The site on this GIY-YIG nuclease family protein from Xanthomonadaceae posed a mixed chemical problem: a binder had to accommodate the polar backbone of a strand, the hydrophobic side chains on either side of it, and loops rich in proline and dotted with glutamate.

Target sequence: MPDNPPMVAEPAPWYVYLLECRNGSYYAGISNDVEARFQAHLAGKGARYTRANPPVKLLASRAYPDRATASKAEWQLKRQPRARKLAWLLAVEPVLLA

Starting antibody Fv: VH: EVQLVQSGAEVKKPGDSLKISCKGSGYYLSVSWIGWVRQKPGKGLEWMGIIYFYNSNTRYSPSSLGQVSISVDKSISTAYLQWSSLKASDTAMYYCARFDPFHLGFKETLTIYYWGQGTLVTVSS VL: QSVLTQPPSVSAAPGQKVTISCSGSNSIDENYVISWYQQLPETAPKLLIYENSLRPSGIPDRFSGSKSGTSATLGITGLQTGDEADYYCGTYDSSKKRFVFGTGTKVTVL

This is the structural model for those sequences.
Amino acid sequence: MPDNPPMVAEPAPWYVYLLECRNGSYYAGISNDVEARFQAHLAGKGARYTRANPPVKLLASRAYPDRATASKAEWQLKRQPRARKLAWLLAVEPVLLA
Amino acid sequence: EVQLVQSGAEVKKPGDSLKISCKGSGYYLSVSWIGWVRQKPGKGLEWMGIIYFYNSNTRYSPSSLGQVSISVDKSISTAYLQWSSLKASDTAMYYCARFDPFHLGFKETLTIYYWGQGTLVTVSS
Amino acid sequence: QSVLTQPPSVSAAPGQKVTISCSGSNSIDENYVISWYQQLPETAPKLLIYENSLRPSGIPDRFSGSKSGTSATLGITGLQTGDEADYYCGTYDSSKKRFVFGTGTKVTVL
Repeated sequence: MPDNPPMVAEPAPWYVYLLECRNGSYYAGISNDVEARFQAHLAGKGARYTRANPPVKLLASRAYPDRATASKAEWQLKRQPRARKLAWLLAVEPVLLA
Repeated sequence: EVQLVQSGAEVKKPGDSLKISCKGSGYYLSVSWIGWVRQKPGKGLEWMGIIYFYNSNTRYSPSSLGQVSISVDKSISTAYLQWSSLKASDTAMYYCARFDPFHLGFKETLTIYYWGQGTLVTVSS
Repeated sequence: QSVLTQPPSVSAAPGQKVTISCSGSNSIDENYVISWYQQLPETAPKLLIYENSLRPSGIPDRFSGSKSGTSATLGITGLQTGDEADYYCGTYDSSKKRFVFGTGTKVTVL
């Protein structure tokens, strides 16, 4: 039987990601390797905030075409109320960045 | 706005080759997947395969693997579905569909948010 | 085996409620995310429900979705003649990198 083509390894796109911290707060960031970045946060090497408020889980992430676009999206995500952050990140129609 | 515009209807004979197209527009297409969905007359929807615009990674359903080819031309934002030799059983409506990925935790999730208008392919002697 | 099973048809009078089940096989992770698609006669499908229960803009709240374990349900209240269509559930199996549609349900308004 024929096999599916092999997956080609490529540099990952930039992601915006959202963490839940032990104190119940959310932390937003960008990375081109979300798993490695999450491990850095778990090890206390990610950010000042997550050293004080350790992460408990990765909630979600989404790819953006480039780092600049991801940075703009991260900035807008940080301005969302906590109750709307996850829904904002997962919206069907992503926010357009000027 | 997001749009998927497919090539026009085709009337073919068994053994003919065919390449149909799906031109995408709208934001963030470069990090989206395009999939092809077949609907044979009077039947349900059947996913055929999917391609990632970012790197052209492709995955075929078991029934489509070795039977069709899916490709993209990123320079014109277009995905293709191609047969080298059509069969009468290939008579169907073919939809392209745009999947916008995200992850819940580390689990990749895809949902079809946008559909093309369909390309009717009729294969008869 | 990646199969999403739906009843072949359901029917009710205008104004009534119908529900459509979508049951997964054991090869689909119980944490999977279900979407629902409406296909009106002779048209392309459109997204009706995503992420198990969310409605895109323009979908009225008489359409609802829910999920429990490996089973999902689409509900339609206030049934209208314009709701006569085929309805499909769908999910992405991330381990096999393939999308799976349900078997489809025809809704008839009596």

All structures were predicted, and effects on binding were inferred from how their interfaces scored, not measured. Numbering is sequential along each chain; H: and L: mark the binder's heavy and light chains, and unprefixed residues are the target's. Each mutant was built on and compared with the baseline, the best design up to that point.

## Mutant 1

H:S30D/H:G105D/H:Y113I/H:Y114I scored far below the starting design. In CDR-H3, H:G105 had made a backbone hydrogen bond with L59, and H:Y113 had rested against V92. Aspartate may fit poorly where glycine approached the strand, but the complex could not be modelled reliably and no substitution was isolated.

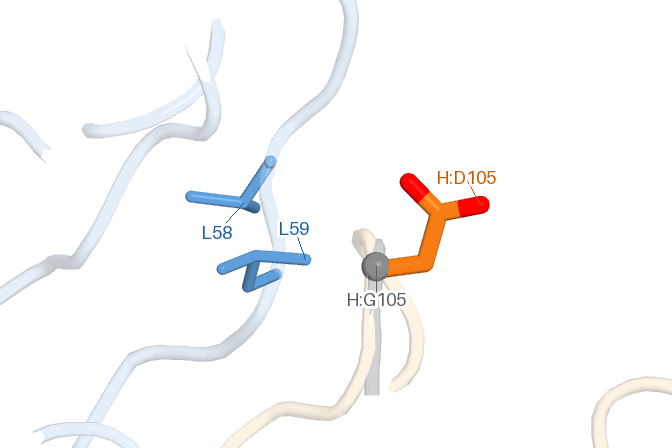
H:G105D beside L58 and L59, with the old side chain in gray, the new one in orange and target residues in blue. Here and below, any dashes link polar atoms that lie close in one sampled model; some don't hold up in repeat predictions, and the text doesn't count them.

## Mutant 2

With H:S30M/H:Y54M/H:L104F/H:F106V, predicted affinity fell sharply. Two aromatic contacts were replaced: H:Y54 against P13, and H:F106 against E35, F38 and L58. Losing those rings is a plausible cause, although no dependable structure emerged to support it.

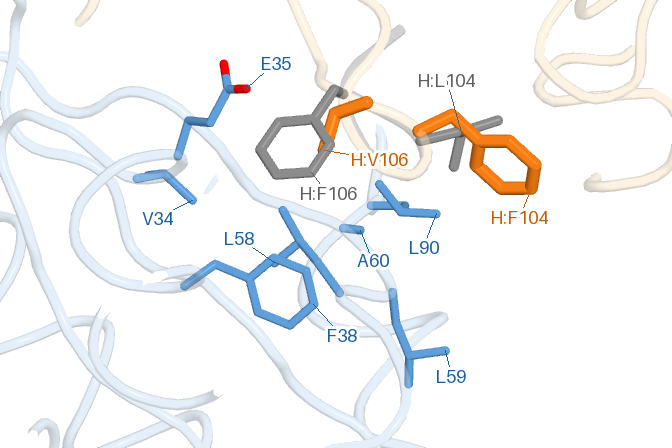
H:F106V and H:L104F near E35, F38, L58 and L90.

## Mutant 3

H:N57F, in CDR-H2, was predicted to bind much more weakly. The asparagine had lain against M7 and hydrogen-bonded to the V8 backbone. Phenylalanine, whose side chain cannot make that bond, found no lasting partner, and H:Y60 also lost contact with P5.

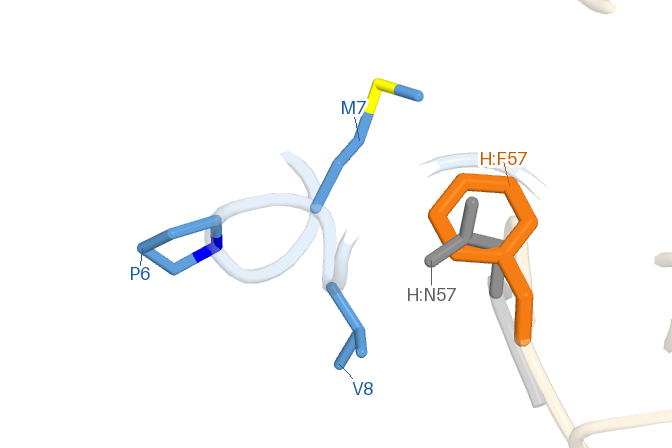
H:N57F beside P6, M7 and V8.

## Mutant 4

H:R59N, also in CDR-H2, scored level with the baseline and was not kept. Arginine had leaned on N4, whereas the shorter asparagine only grazed N4 and M7. L:L47 meanwhile gained contact with V92, so the loss was apparently minor or offset.

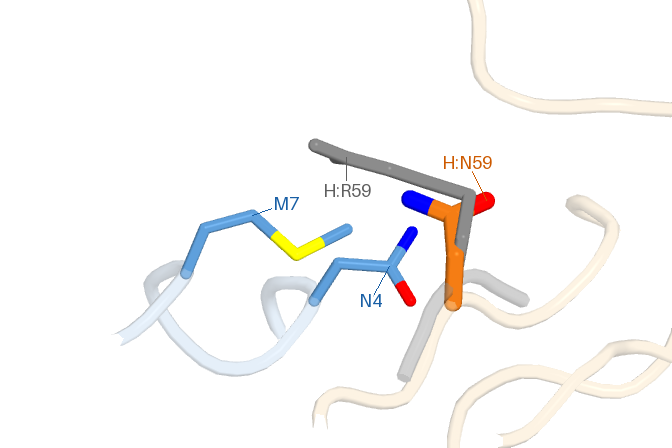
H:R59N near N4 and M7.

## Mutant 5

H:Y28K/H:Y52W came out behind in the prediction. Tryptophan made fuller contact with P13, but in CDR-H1 lysine gave up the tyrosine's contacts with Y64, P65 and P94 and merely brushed L96. A charged side chain probably suited that largely nonpolar patch poorly.

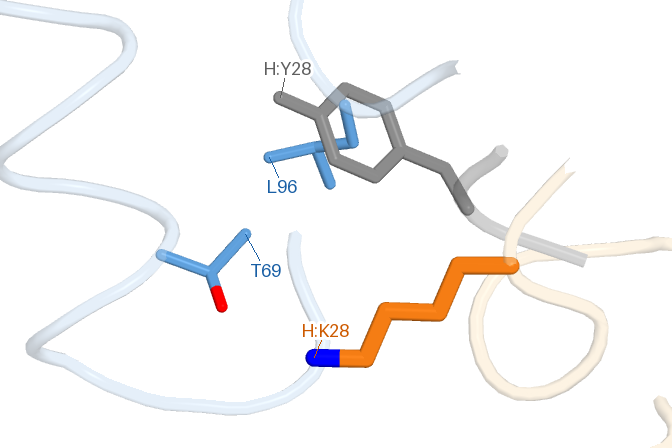
H:Y28K near T69 and L96, with the old binder laid onto the new pose.

## Mutant 6

H:Y27W/H:S30L/H:L104G/H:F106W was predicted to diminish binding greatly. It removed the leucine that met L90 and enlarged three side chains, including the ring beside F38 and L58. Crowding or a looser CDR-H3 could be responsible, but the modelled complex was too uncertain to tell.

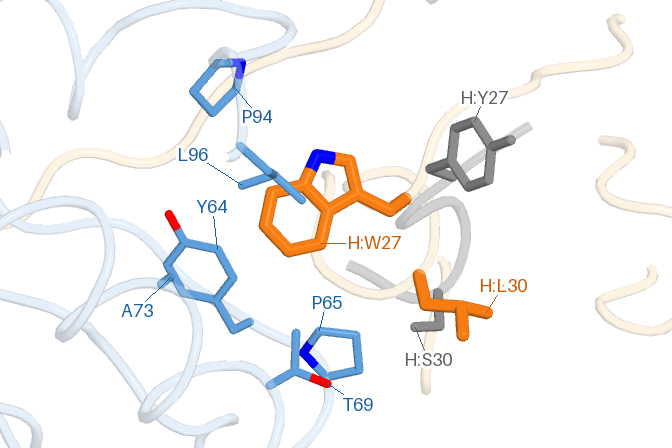
H:Y27W and H:S30L near Y64, P65, P94 and L96.

## Mutant 7

H:S30R, in CDR-H1, was predicted to bind more tightly and became the baseline. Serine had scarcely reached P65; the longer arginine hydrogen-bonded to the backbones of P11 and P65, while framework residue H:K74 gained a salt bridge with E10. These gains apparently outweighed the loss of the H:Y54 hydrogen bond to P11 and of the H:R59 and H:Y60 contacts with N4 and P5.

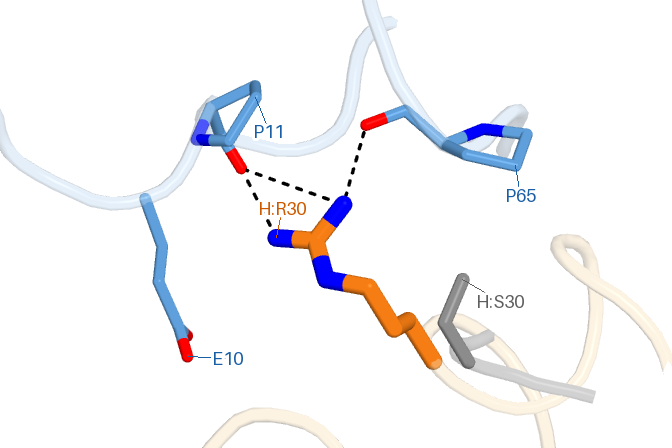
H:S30R with E10, P11 and P65.

## Mutant 8

With H:F102Y/H:Y113A, both in CDR-H3, predicted affinity rose, and the pair was carried forward. In the baseline H:F102 had contacted L90; tyrosine met both L90 and R62, a mixed surface that may suit a ring with a polar tip. Alanine kept little of the V92 contact, and both the H:K74 salt bridge and the contact of H:L104 with L90 disappeared. Neither substitution was tested alone.

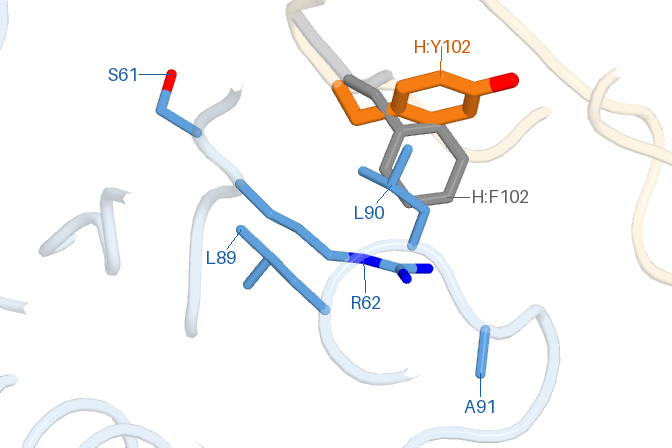
H:F102Y beside R62 and L90.

## Mutant 9

H:Y28L/H:D100L/H:P101N/L:I34V scored above the baseline and replaced it. H:L28 retained Y64 but released P65 and P94. In CDR-H3, H:D100L traded a salt bridge with R62 for hydrophobic contact with V92, while H:N101, like the proline, only skimmed R62. L:V34 stayed clear of the target.

Elsewhere H:V2 gained contact with E93, H:Y27 with Y64 and H:Y54 with A12, as L:L47 left V92 and L:Y50 left A91. The benefit may have come from this broader repacking.

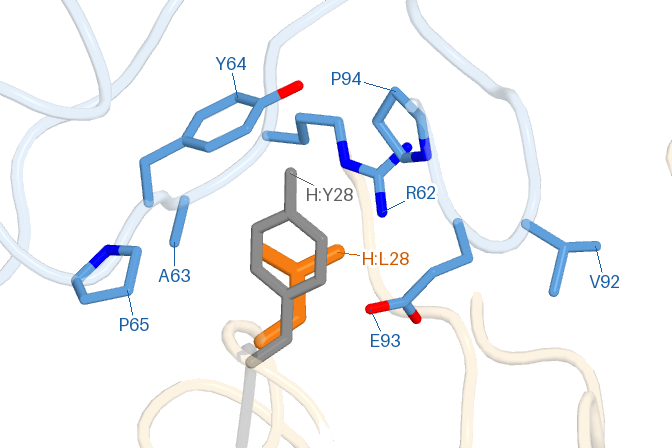
H:Y28L near Y64, P65 and P94.

## Mutant 10

L:E30G/L:N31D left predicted affinity essentially unchanged and was not adopted. Neither CDR-L1 position engaged the target consistently before or after, which probably explains the tolerance.

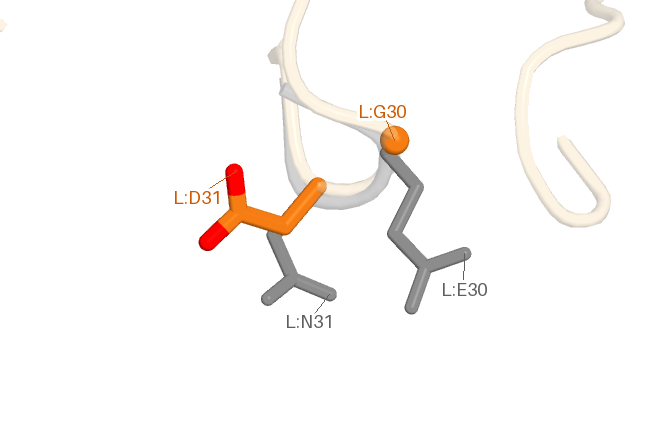
L:E30G and L:N31D, with no target residue near enough to draw.

## Mutant 11

H:Y27R/H:Y54H/H:R98E/H:Y114P came out far behind in the prediction. H:Y27 had nestled among Y64, P65, T69 and L96 and hydrogen-bonded to the P94 backbone; arginine only lay against P94. Histidine met P65 in place of A12 and P13, and proline lost V92. H:R98E broke the salt bridge with E93 and may have introduced repulsion. The binder also shifted, so the cost could not be assigned to any one change.

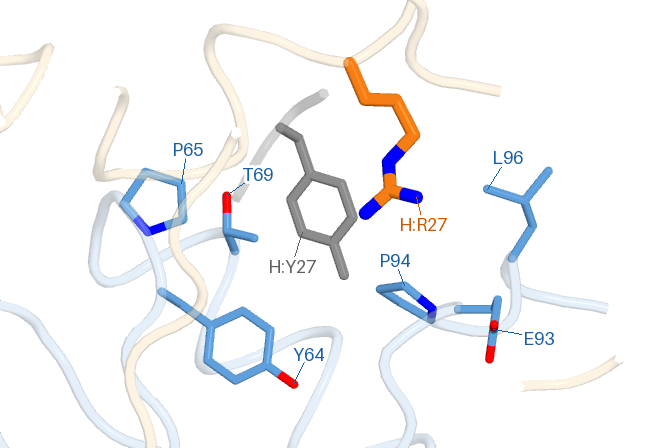
H:Y27R near Y64, P65, T69, P94 and L96.

## Mutant 12

The reversion L:V34I scored about the same as the baseline, which kept valine. Neither side chain held a contact with the target, suggesting that the gain in mutant 9 came from its heavy-chain substitutions.

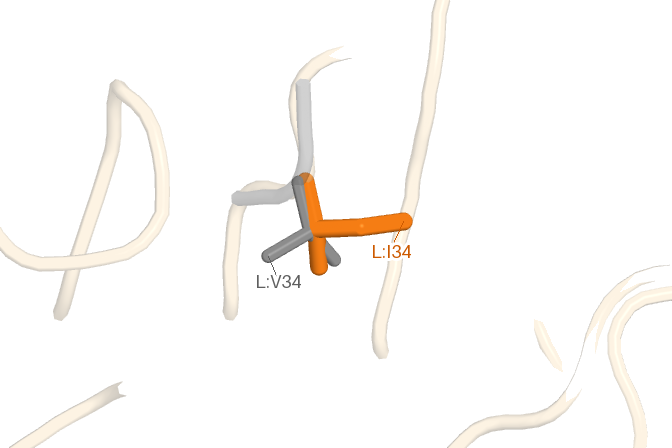
L:V34I, with no target residue close enough to show.

## Mutant 13

For H:V31F/H:Y54Q, predicted affinity fell steeply. The compact CDR-H1 valine had fitted among P13, A63, Y64 and P65, whereas phenylalanine reached only P65. Glutamine lost the tyrosine's hold on A12 and P13. The binder moved, and H:Y27 parted from Y64 and T69. Excess bulk at H:31, the missing ring at H:54, or both could explain this.

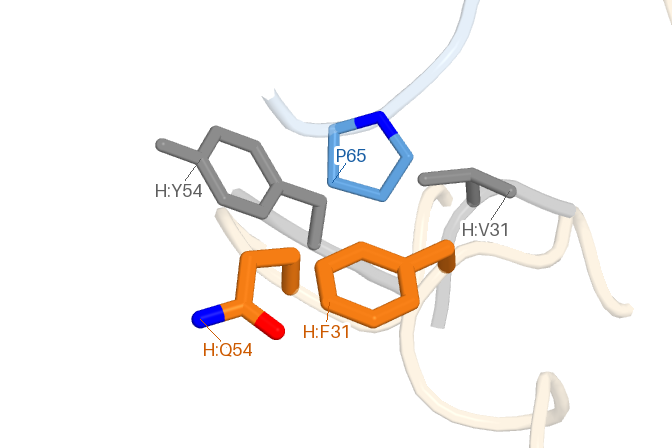
H:V31F and H:Y54Q with P65, the old binder overlaid on the new pose.

## Mutant 14

L:L54F, in CDR-L2, came out even in the prediction and was not retained. Phenylalanine preserved the leucine's contact with A87 and added L90, but the extra hydrophobic contact brought no evident benefit.

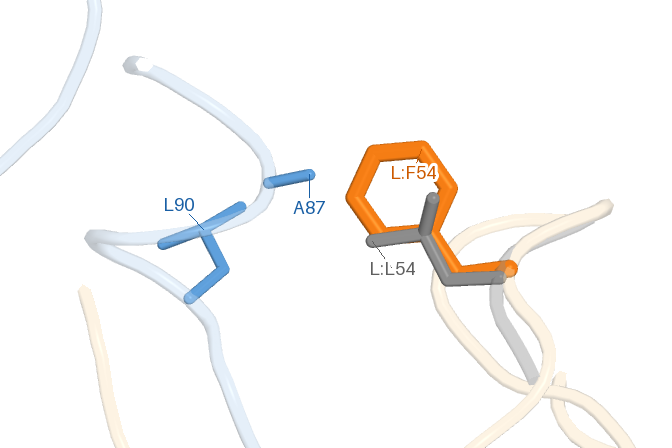
L:L54F beside A87 and L90.

## Mutant 15

H:L100V was predicted to bind more weakly. Both side chains contacted V92, but neighbouring contacts changed. H:Y27 exchanged Y64 and its hydrogen bond to P94 for L97 and a bond to the V95 backbone, and H:V2 switched from E93 to P94. Leucine's longer reach may have held this target loop in a more favorable position.

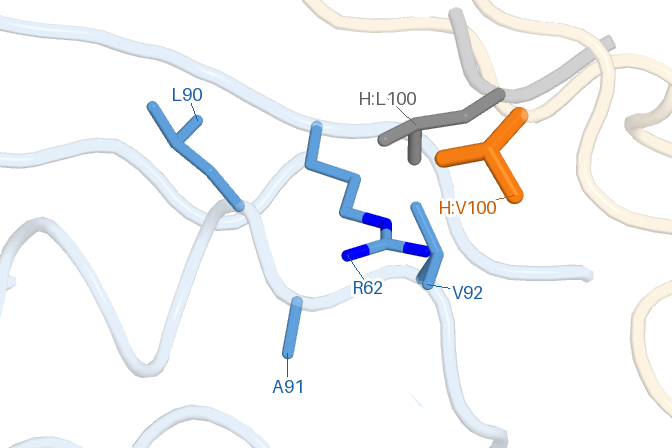
H:L100V near R62, L90, A91 and V92.

## The resulting design

The best design was mutant 9, which scored far above the start and had a confidently predicted interface. It carried H:Y28L/H:S30R/H:D100L/H:P101N/H:F102Y/H:Y113A/L:I34V.

Final sequence: VH: EVQLVQSGAEVKKPGDSLKISCKGSGYLLRVSWIGWVRQKPGKGLEWMGIIYFYNSNTRYSPSSLGQVSISVDKSISTAYLQWSSLKASDTAMYYCARFLNYHLGFKETLTIAYWGQGTLVTVSS VL: QSVLTQPPSVSAAPGQKVTISCSGSNSIDENYVVSWYQQLPETAPKLLIYENSLRPSGIPDRFSGSKSGTSATLGITGLQTGDEADYYCGTYDSSKKRFVFGTGTKVTVL

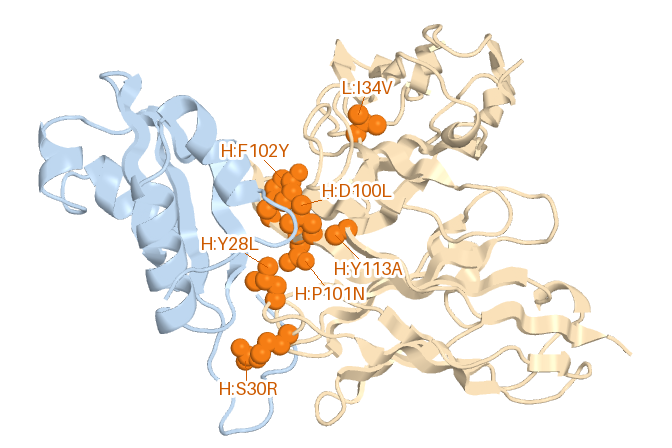
The whole final complex, with the target in pale blue, the binder in pale orange and side chains that differ from the start as orange spheres.

## What the target wants

The predictions favored an interface led by the heavy chain. Single substitutions gave the clearest evidence: arginine over serine at H:30, where it ultimately joined H:K74 in salt bridges to E10; leucine over valine at H:100, against V92; and asparagine over phenylalanine at H:57.

Other preferences were inferred from contacts and combined substitutions. Around Y64, P65 and P13, the models favored tyrosines at H:27 and H:54, a hydrophobic residue at H:28 and a compact one at H:31. CDR-H3 paired its backbone with S61 and L59 through H:H103 and H:G105, flanked by the rings of H:Y102 and H:F106, while H:R98 countered E93. The light chain met A87, L90 and V92, but substitutions confined to it made little difference.

The predictions argued for avoiding charge at H:27, H:28 and H:105, bulk at H:31, charge reversal at H:98, and replacement of H:Y54 or H:F106, although each of these was tried only alongside other changes.